Target: a putative anti-sigma regulatory factor (serine/threonine protein kinase) from Rhodococcus sp. AW25M09; the sequence may be one domain of it.

Target sequence: MTHPPSLQRWSHTAQAESNVATTIRRRLHSWVLELGVDRSLVDDIVLGVYEALANVVEHAYSSAPETGTMTITVTYEHETLTVTISDTGTWRPPTPTTGRSHGLQLAAAVADDLSVDHRPGLGTVVTAVWSRPLAAAGRT

Starting binder sequence: MSSDYEIYYDPKNEEYRAEFPKVGAIIIVFETENGNYQVSVITGEREKWIVIKPKLSKEEIKKKIRKLLEDFPQLGEETLELLVEIVLEMKRER

This is the structural model for those sequences.
């Protein structure tokens, strides 16, 4: 065994702005490479997570002069990568005719699991999961 | 005998709907553009949804739907079996 499983986590809370989302994307890219994520998954993870961040930025920008905040938490534990993106907005997307995965189509396609929870007064939480994402030893 | 819920297909929105008026819940199940299945639970102003890949077994589908429904204890255990059957029916239709 090269490395036993261990908890690795980082979290960042900032204003929901495009430059912050871009900075997070670059940090995530470096972090998943350092973690040893399989090359076939790196771009998918980064792009899917960036799509979710961009959704938060678009909602905060379109609804108020001052932006709300967003929090990303990235956890690797028990051979599972979990990314959670939450905002503090009080908005809810319209639901009766828009229950589709608008703005999260890529994340839904590339993640092993995706859930989205719109809670009144608590904002929205997007959770994306990849099972066993690390490259096997001695494989490229 | 009338039941505590109604299930129907809405052709305008291309989705199955299950309505639970006594507990104020609506559940929507549809095929996404990527060929996955979305299960959305709507109660008041809250909506929670998951995406289910078509390759999953019945047991895996049931596990994911059970986890979703843990946040909605007002929906009885029969709701789990109902949603599993809707997803399985959609799979058979492909």
């Amino acid at each position: 065994m090269t490395h036993p499983p261990s908890l690795q986590r980082w979290s960042h809370t900032a204003q929901a702005e495009s430059n912050v989302a871009t900075t997070i994307r670059r940090r995530l890219h470096s972090w998943v490479l350092e973690l040893g994520v399989d090359r076939s998954l790196v771009d998918d993870i980064v792009l899917g997570v960036y799509e979710a961040l961009a959704n938060v930025v678009e909602h905060a920008y379109s609804s108020a002069p001052e932006t709300g905040t967003m929090t990303i938490t990235v956890t690797y534990e028990h051979e599972t990568l979990t990314v959670t993106i939450s905002d503090t907005g009080t908005w809810r997307p319209p639901t009766p005719t828009t229950g589709r995965s608008h703005g999260l189509q890529l994340a839904a396609a590339v993640a092993d699991d995706l859930s989205v929870d719109h809670r009144p007064g608590l904002g929205t939480v997007v959770t994306a999961v990849w099972s066993r994402p690390l490259a096997a030893a001695g494989r490229t | 005998m009338s039941s505590d819920y109604e299930i129907y297909y809405d052709p305008k929105n291309e989705e199955y709907r299950a309505e639970f008026p006594k507990v104020g819940a609506i559940i929507i199940v549809f095929e996404t553009e990527n060929g996955n299945y979305q299960v959305s639970v709507i109660t008041g102003e809250r909506e929670k949804w998951i995406v289910i890949k078509p390759k999953l077994s019945k047991e895996e589908i049931k596990k994911k739907i059970r986890k979703l429904l843990e946040d909605f204890p007002q929906l009885g255990e029969e709701t789990l079996e109902l949603l599993v059957e809707i997803v399985l029916e959609m799979k058979r239709e492909r």

Every structure here is a computer model, and every verdict on binding is a prediction scored from such models, not a laboratory measurement.

**Step 1: K64R**

Q: The working design is, for now, the starting sequence. Relative to it, is the K64R variant a tighter or a looser binder of the target?

A: Neither; predicted affinity is about the same, and the working design keeps Lys64. This residue sits on the binder's first helix, where its positive charge forms a salt bridge with the target's Asp113. Arg64 keeps that salt bridge and also lies against Asp113. The likely reason for the tie is that one positive side chain replaces another.

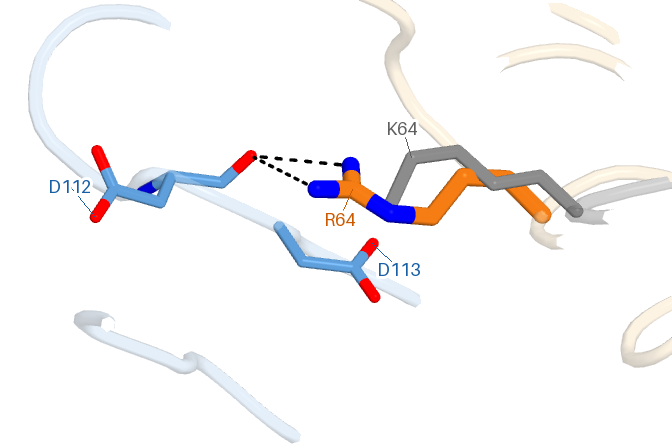
Binder swap K64R, with the old side chain in gray, the new one in orange and the target's Asp112 and Asp113 in blue. In every panel, a dashed line is a polar contact in that particular model; the discussion ignores those that don't recur across predictions.

**Step 2: F30E with R46E**

Q: Briefly: F30E plus R46E, and binding?

A: Impairs it, by a large predicted margin; both swaps are dropped. Phe30, on the binder's third strand, lies against the target's Gly99 and Arg100. Arg46, on the fifth strand, forms a salt bridge with the target's Asp117 and rests on Arg119 and Pro120, despite having a like charge near Arg119. Neither new glutamate settles into a dependable modelled position. At 46, a negative charge would face Asp117, which probably hurts, but the pair was tested together, so the damage can't be divided.

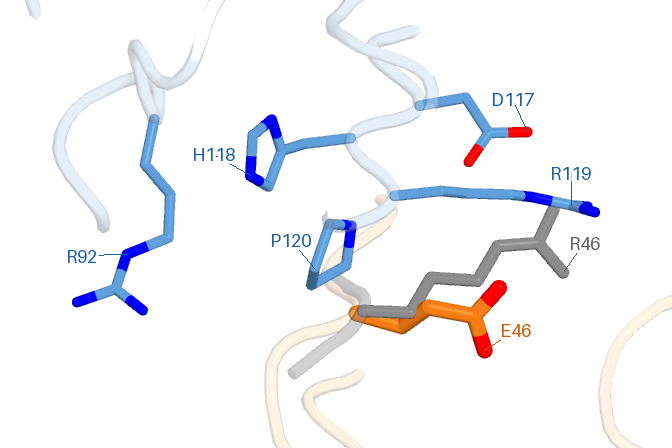
Binder swap R46E, shown with the target's Arg92, Asp117, His118, Arg119 and Pro120.

**Step 3: T32M**

Q: Would the T32M variant bind the target weaker than the working design, or stronger?

A: Probably neither; the prediction is roughly equal, and Thr32 stays. On the third strand, Thr32 makes only marginal contact with the target's Ser101. The longer, greasier Met32 reaches the target's Ala108. Around it, the binder's Asn36, Val51 and Lys53 gain contacts, while Arg46 loses its contact with Pro120. The added contacts bring no clear predicted benefit, and the model doesn't show why.

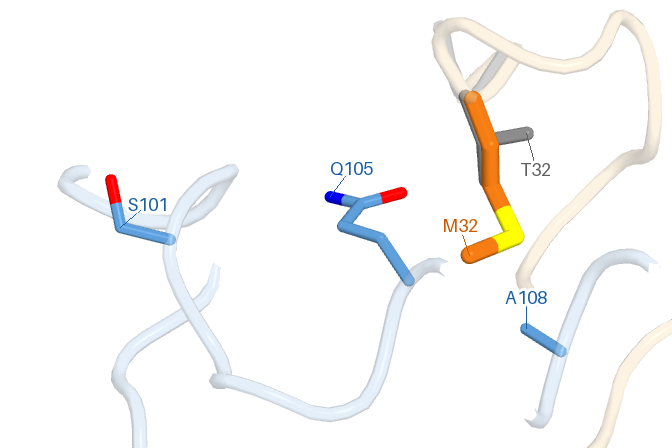
Binder swap T32M, shown with the target's Ser101, Gln105 and Ala108.

**Step 4: D71Q**

Q: Does D71Q leave the binding affinity of the binder intact?

A: No, predicted affinity drops, and the working design keeps Asp71. This first-helix residue forms a salt bridge with the target's Arg119, although it also sits near the like-charged Asp117. Gln71 is similar in reach but uncharged, and it holds no lasting contact with the target. Losing the charge pairing with Arg119 is the probable cause, and it seems to outweigh any relief from the nearby Asp117.

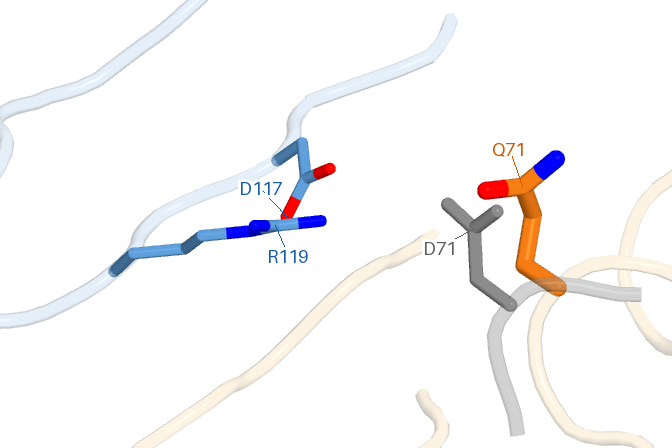
Binder swap D71Q, shown with the target's Asp117 and Arg119.

**Step 5: E33M with E47P**

Q: Relative to the working design, is the E33M, E47P variant a tighter or a looser binder of the target?

A: Looser, and by a large predicted margin, so neither swap is carried forward. Glu33, in a loop, hydrogen-bonds to the target's Gln105. Glu47, on the fifth strand, pairs backbone to backbone with the target's His118 and also lies against it. Neither replacement has a trustworthy modelled placement. Proline lacks the backbone N–H of other residues and fits poorly in strands, so E47P may well disrupt that pairing. Even so, the separate cost of E33M remains unknown.

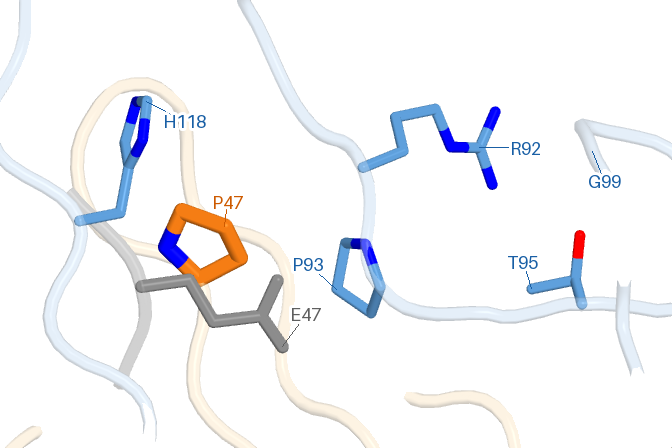
Binder swap E47P, shown with the target's Arg92, Pro93, Thr95, Gly99 and His118.

**Step 6: I42M**

Q: Briefly: I42M and binding?

A: Impairs it, according to the prediction; Ile42 is retained. Ile42 lies on the fourth strand and has no lasting contact with the target. Met42 does gain one, against the target's Gly99, and the binder's Ser40 now touches Gly99 and hydrogen-bonds to its backbone. On contacts alone this looks like a gain, so they don't explain the loss. The step is a useful caution: more contacts need not mean better predicted binding.

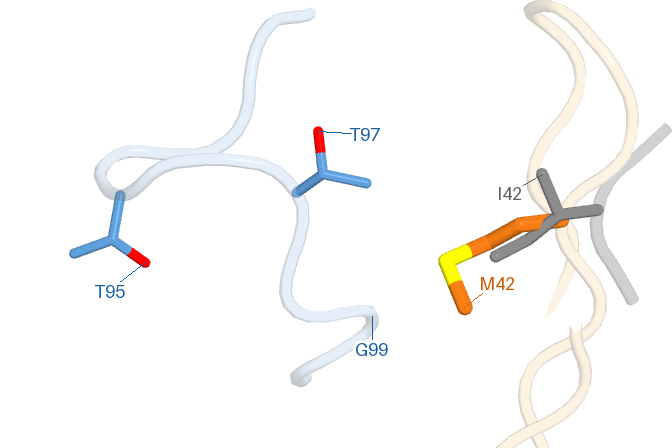
Binder swap I42M, shown with the target's Thr95, Thr97 and Gly99.

**Step 7: E45Q with R46A**

Q: Would the E45Q, R46A variant bind the target weaker than the working design, or stronger?

A: Weaker, most likely, with a large predicted loss; both swaps are set aside. Glu45, in the loop leading into the fifth strand, lies against the target's Pro120. Its neighbour Arg46 holds the salt bridge to Asp117 and the contacts with Arg119 and Pro120. The model can't place either new side chain reliably. Alanine is short and uncharged, so it can't replace arginine's salt bridge, a plausible part of the loss. E45Q may contribute too.

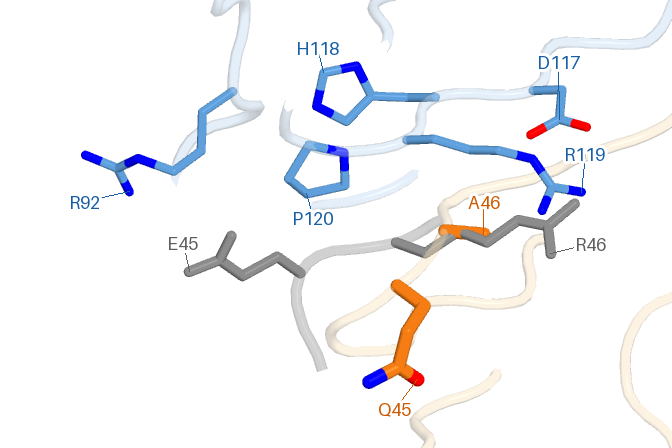
Binder swaps E45Q and R46A, shown with the target's Arg92, Asp117, His118, Arg119 and Pro120.

**Step 8: V51G**

Q: Does V51G leave the binding affinity of the binder intact?

A: No, affinity actually increases in the prediction, and V51G joins the working design. Val51, on the fifth strand, touches the target's Ala108 and pairs backbone to backbone with Leu114. Gly51 gives up the side-chain contact but keeps the backbone pairing. Nearby, the binder's Thr32 now meets Gln105, Gln38 meets Gly99, and the Asn36 side chain hydrogen-bonds to the backbone of Ala108. Arg46 loses Pro120 and Trp49 loses Ser101. Removing bulk may let the neighbours fit better.

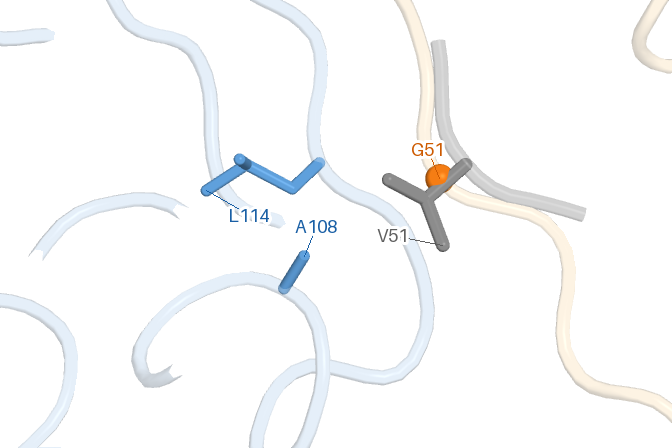
Binder swap V51G, shown with the target's Ala108 and Leu114.

**Step 9: N13D with R46K**

Q: Relative to the working design, now carrying Gly51, is the N13D, R46K variant a tighter or a looser binder of the target?

A: Looser, with a large predicted drop, so Asn13 and Arg46 both stay. Asn13, in a loop, lies against the target's Pro96, and its backbone hydrogen-bonds to Arg100. Arg46 still bridges to Asp117 and rests on Arg119. Neither replacement is placed with confidence. Lysine preserves the positive charge at 46, so charge alone doesn't account for the result. With two swaps made at once, the blame can't be assigned.

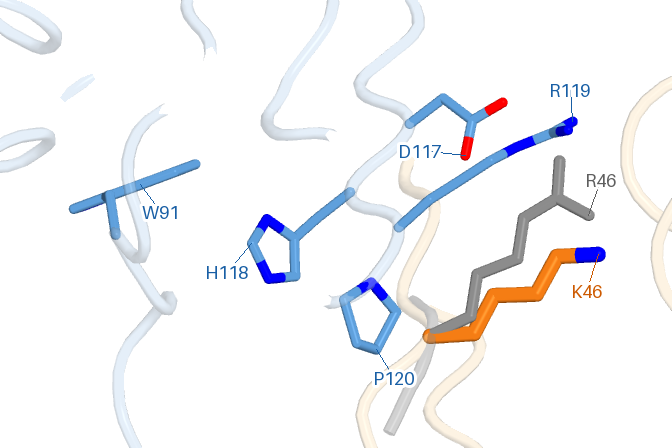
Binder swap R46K, shown with the target's Trp91, Asp117, His118, Arg119 and Pro120.

**Step 10: N34F with G44A**

Q: Briefly: N34F plus G44A, and binding?

A: Improves it, by prediction; both swaps enter the working design. Asn34, in a loop, touches only the target's Ala109. Phe34 spreads over His102, Gln105, Leu106 and Ala109. Gly44, in another loop, grazes Pro94, whereas Ala44 grazes Pro120. Glu45 loses its contact with Pro120. The large aromatic ring at 34 offers much more nonpolar surface, which probably helps, but G44A was never tested separately and may share in the gain.

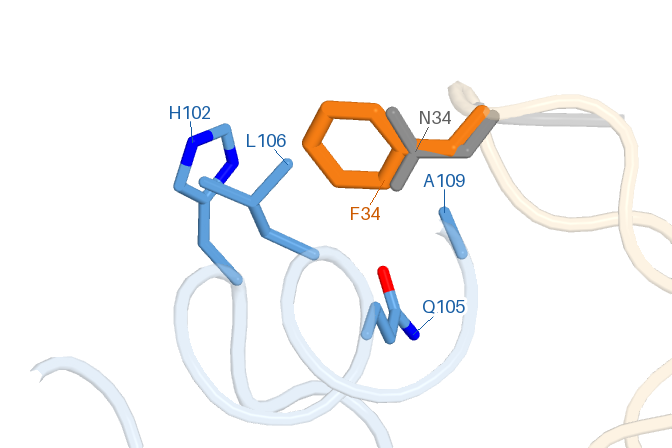
Binder swap N34F, shown with the target's His102, Gln105, Leu106 and Ala109.

**Step 11: S3A with K64R**

Q: Would the S3A, K64R variant bind the target weaker than the working design, or stronger?

A: Probably neither; the two are predicted to be roughly equal, and the working design is unchanged. Residue 3, in a loop, has no lasting contact with the target as serine or as alanine. Arg64 again keeps the salt bridge to Asp113 and lies against it, as a like-charged replacement plausibly would. Elsewhere, the hydrogen bonds from Asn13's backbone to Arg100 and from Lys53 to the backbone of Ala108 disappear, without a clear predicted penalty.

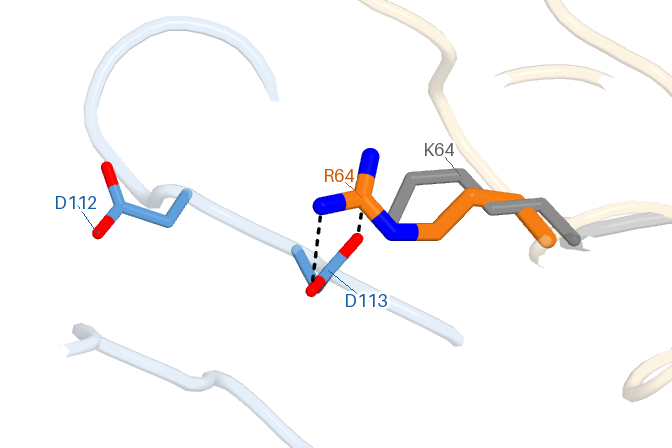
Binder swap K64R, made alongside S3A, shown with the target's Asp112 and Asp113.

**Step 12: R46G**

Q: Does R46G leave the binding affinity of the binder intact?

A: No, affinity drops in the prediction, and Arg46 remains. Here the position is tested by itself. Arg46 contributes the salt bridge to the target's Asp117 and contact with Arg119, whereas Gly46 merely brushes His118 and Pro120. Glycine has no side chain to replace either interaction, and that is the likely reason for the loss. Any relief from moving a positive charge away from Arg119 doesn't make up for it.

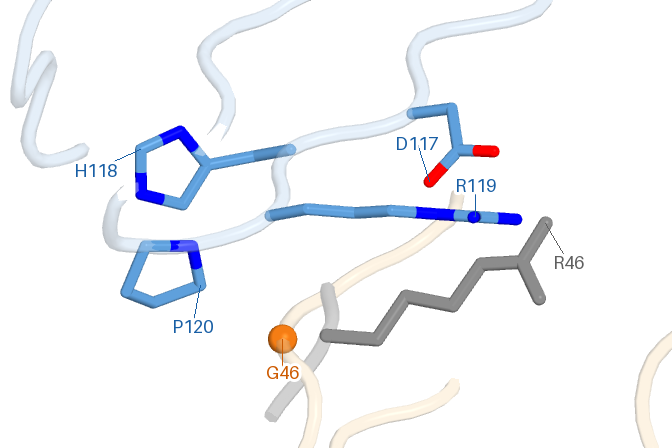
Binder swap R46G, shown with the target's Asp117, His118, Arg119 and Pro120.

**Step 13: K64R with L88E**

Q: Relative to the working design, is the K64R, L88E variant a tighter or a looser binder of the target?

A: Neither; predicted affinity is about the same, and neither swap is adopted. Arg64 once more holds the salt bridge to Asp113. Residue 88, on the second helix, has no lasting contact with the target as leucine or as glutamate, so a small effect on binding is unsurprising. The hydrogen bond from Asn13's backbone to Arg100 is lost, again with no clear predicted cost.

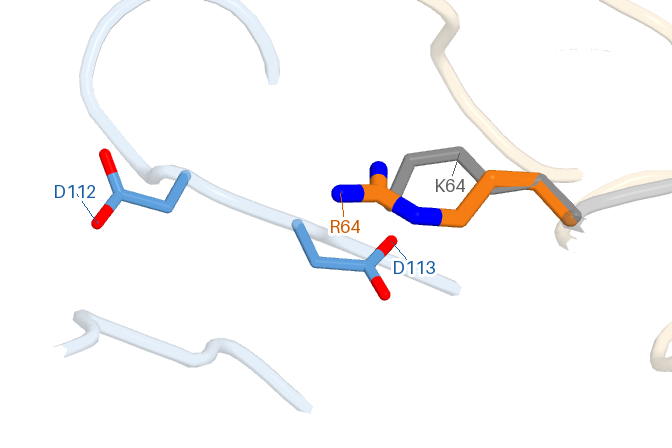
Binder swap K64R, made alongside L88E, shown with the target's Asp112 and Asp113.

**Step 14: E15W**

Q: Briefly: E15W and binding?

A: No effect that the prediction can resolve; Glu15 stays. On the second strand, Glu15 forms a salt bridge with the target's Arg100. Trp15 gives up that charge pairing but lies against Thr98 and Arg100 with a broad aromatic surface. The likely reading is that one kind of contact makes up for the other.

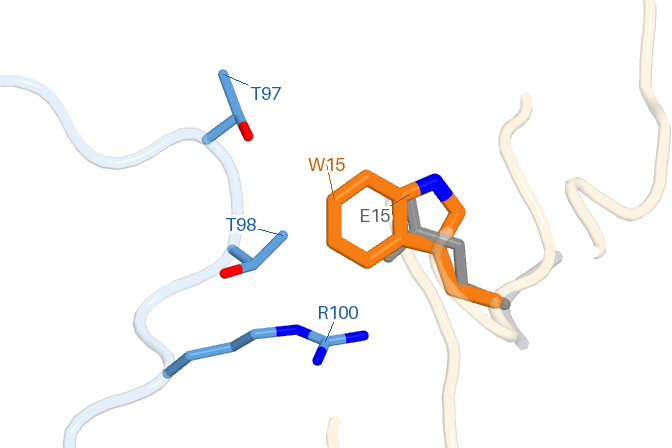
Binder swap E15W, shown with the target's Thr97, Thr98 and Arg100.

**Step 15: E47H**

Q: Would the E47H variant bind the target weaker than the working design, or stronger?

A: Probably neither; it is predicted to be roughly equal, and Glu47 is kept. On the fifth strand, residue 47 pairs backbone to backbone with the target's His118, and His47 preserves that pairing. The interaction doesn't depend on a glutamate side chain, which probably explains why this change is tolerated.

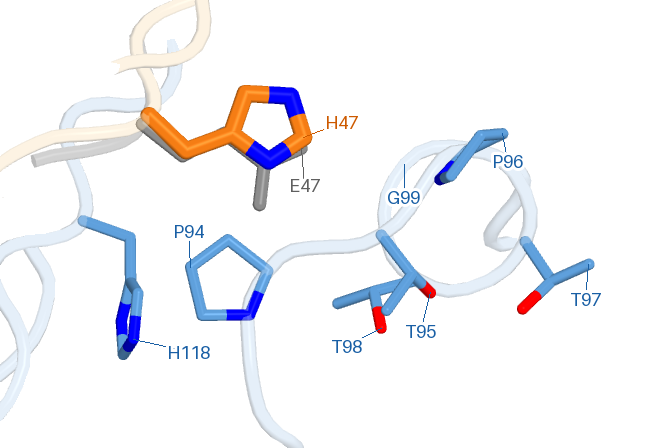
Binder swap E47H, shown with the target's Pro94, Thr95, Pro96, Thr97, Thr98, Gly99 and His118.

**Step 16: E45A with K48N**

Q: Does E45A plus K48N leave the binding affinity of the binder intact?

A: No, predicted affinity drops, and both swaps are rejected. Residue 45 only skims His118, Arg119 and Pro120, before and after. Lys48, on the fifth strand, lies against the target's Asp117, and so does Asn48, but without the positive charge. That lost charge may matter, though the pair can't be separated. Glu47 gains contact with His118 and Trp49 a hydrogen bond to Thr98, while Asn13's backbone bond to Arg100 is lost.

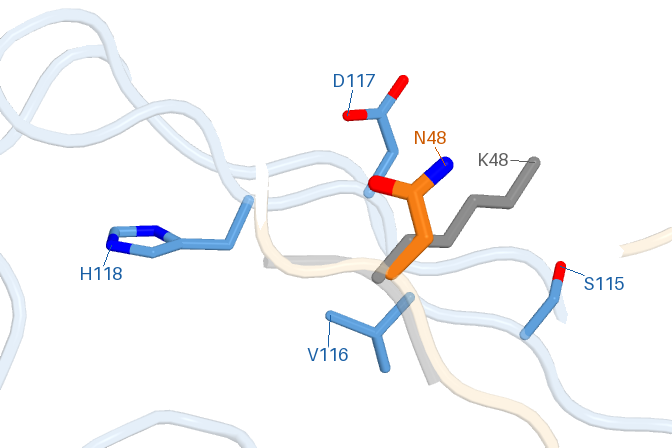
Binder swap K48N, shown with the target's Ser115, Val116, Asp117 and His118.

**The final design**

The best design overall is the working design from step 10, carrying V51G, N34F and G44A. It is predicted to bind far better than the starting sequence.

Final binder sequence: MSSDYEIYYDPKNEEYRAEFPKVGAIIIVFETEFGNYQVSVITAEREKWIGIKPKLSKEEIKKKIRKLLEDFPQLGEETLELLVEIVLEMKRER

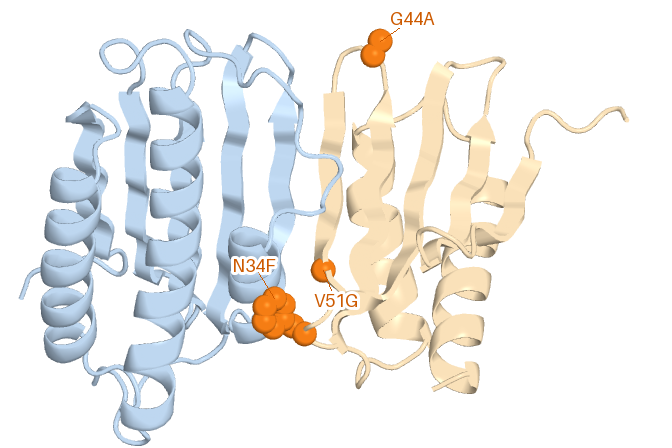
The whole modelled complex, with the target in pale blue, the binder in pale orange and the side chains that differ from the start as orange spheres.

**What this target wants from a binder**

The predictions favor a fifth strand that pairs with the target's edge through its backbone, at Glu47, Trp49 and Gly51. Position 47 tolerates histidine; proline came with a large loss, though alongside E33M. At 51, small is better than valine.

Arg46 is the side chain to protect. Glycine alone weakens predicted binding, and glutamate, alanine and lysine all appeared in pairs that fared far worse. Keep a positive charge at 64, facing Asp113, where lysine and arginine do equally well. Keep Asp71 too: its swap to glutamine was predicted to hurt, although its salt bridge to Arg119 is absent from the final model.

At 34, a large aromatic suits the patch formed by His102, Gln105, Leu106 and Ala109, with some credit possibly due to G44A. Position 15 accepts either a negative charge or a tryptophan near Arg100. Leave Ile42 alone, and treat changes at 13, 30, 33, 45 and 48 warily: each was tested only in a losing pair, so its own effect is unresolved. Above all, don't judge a swap by how many contacts it adds.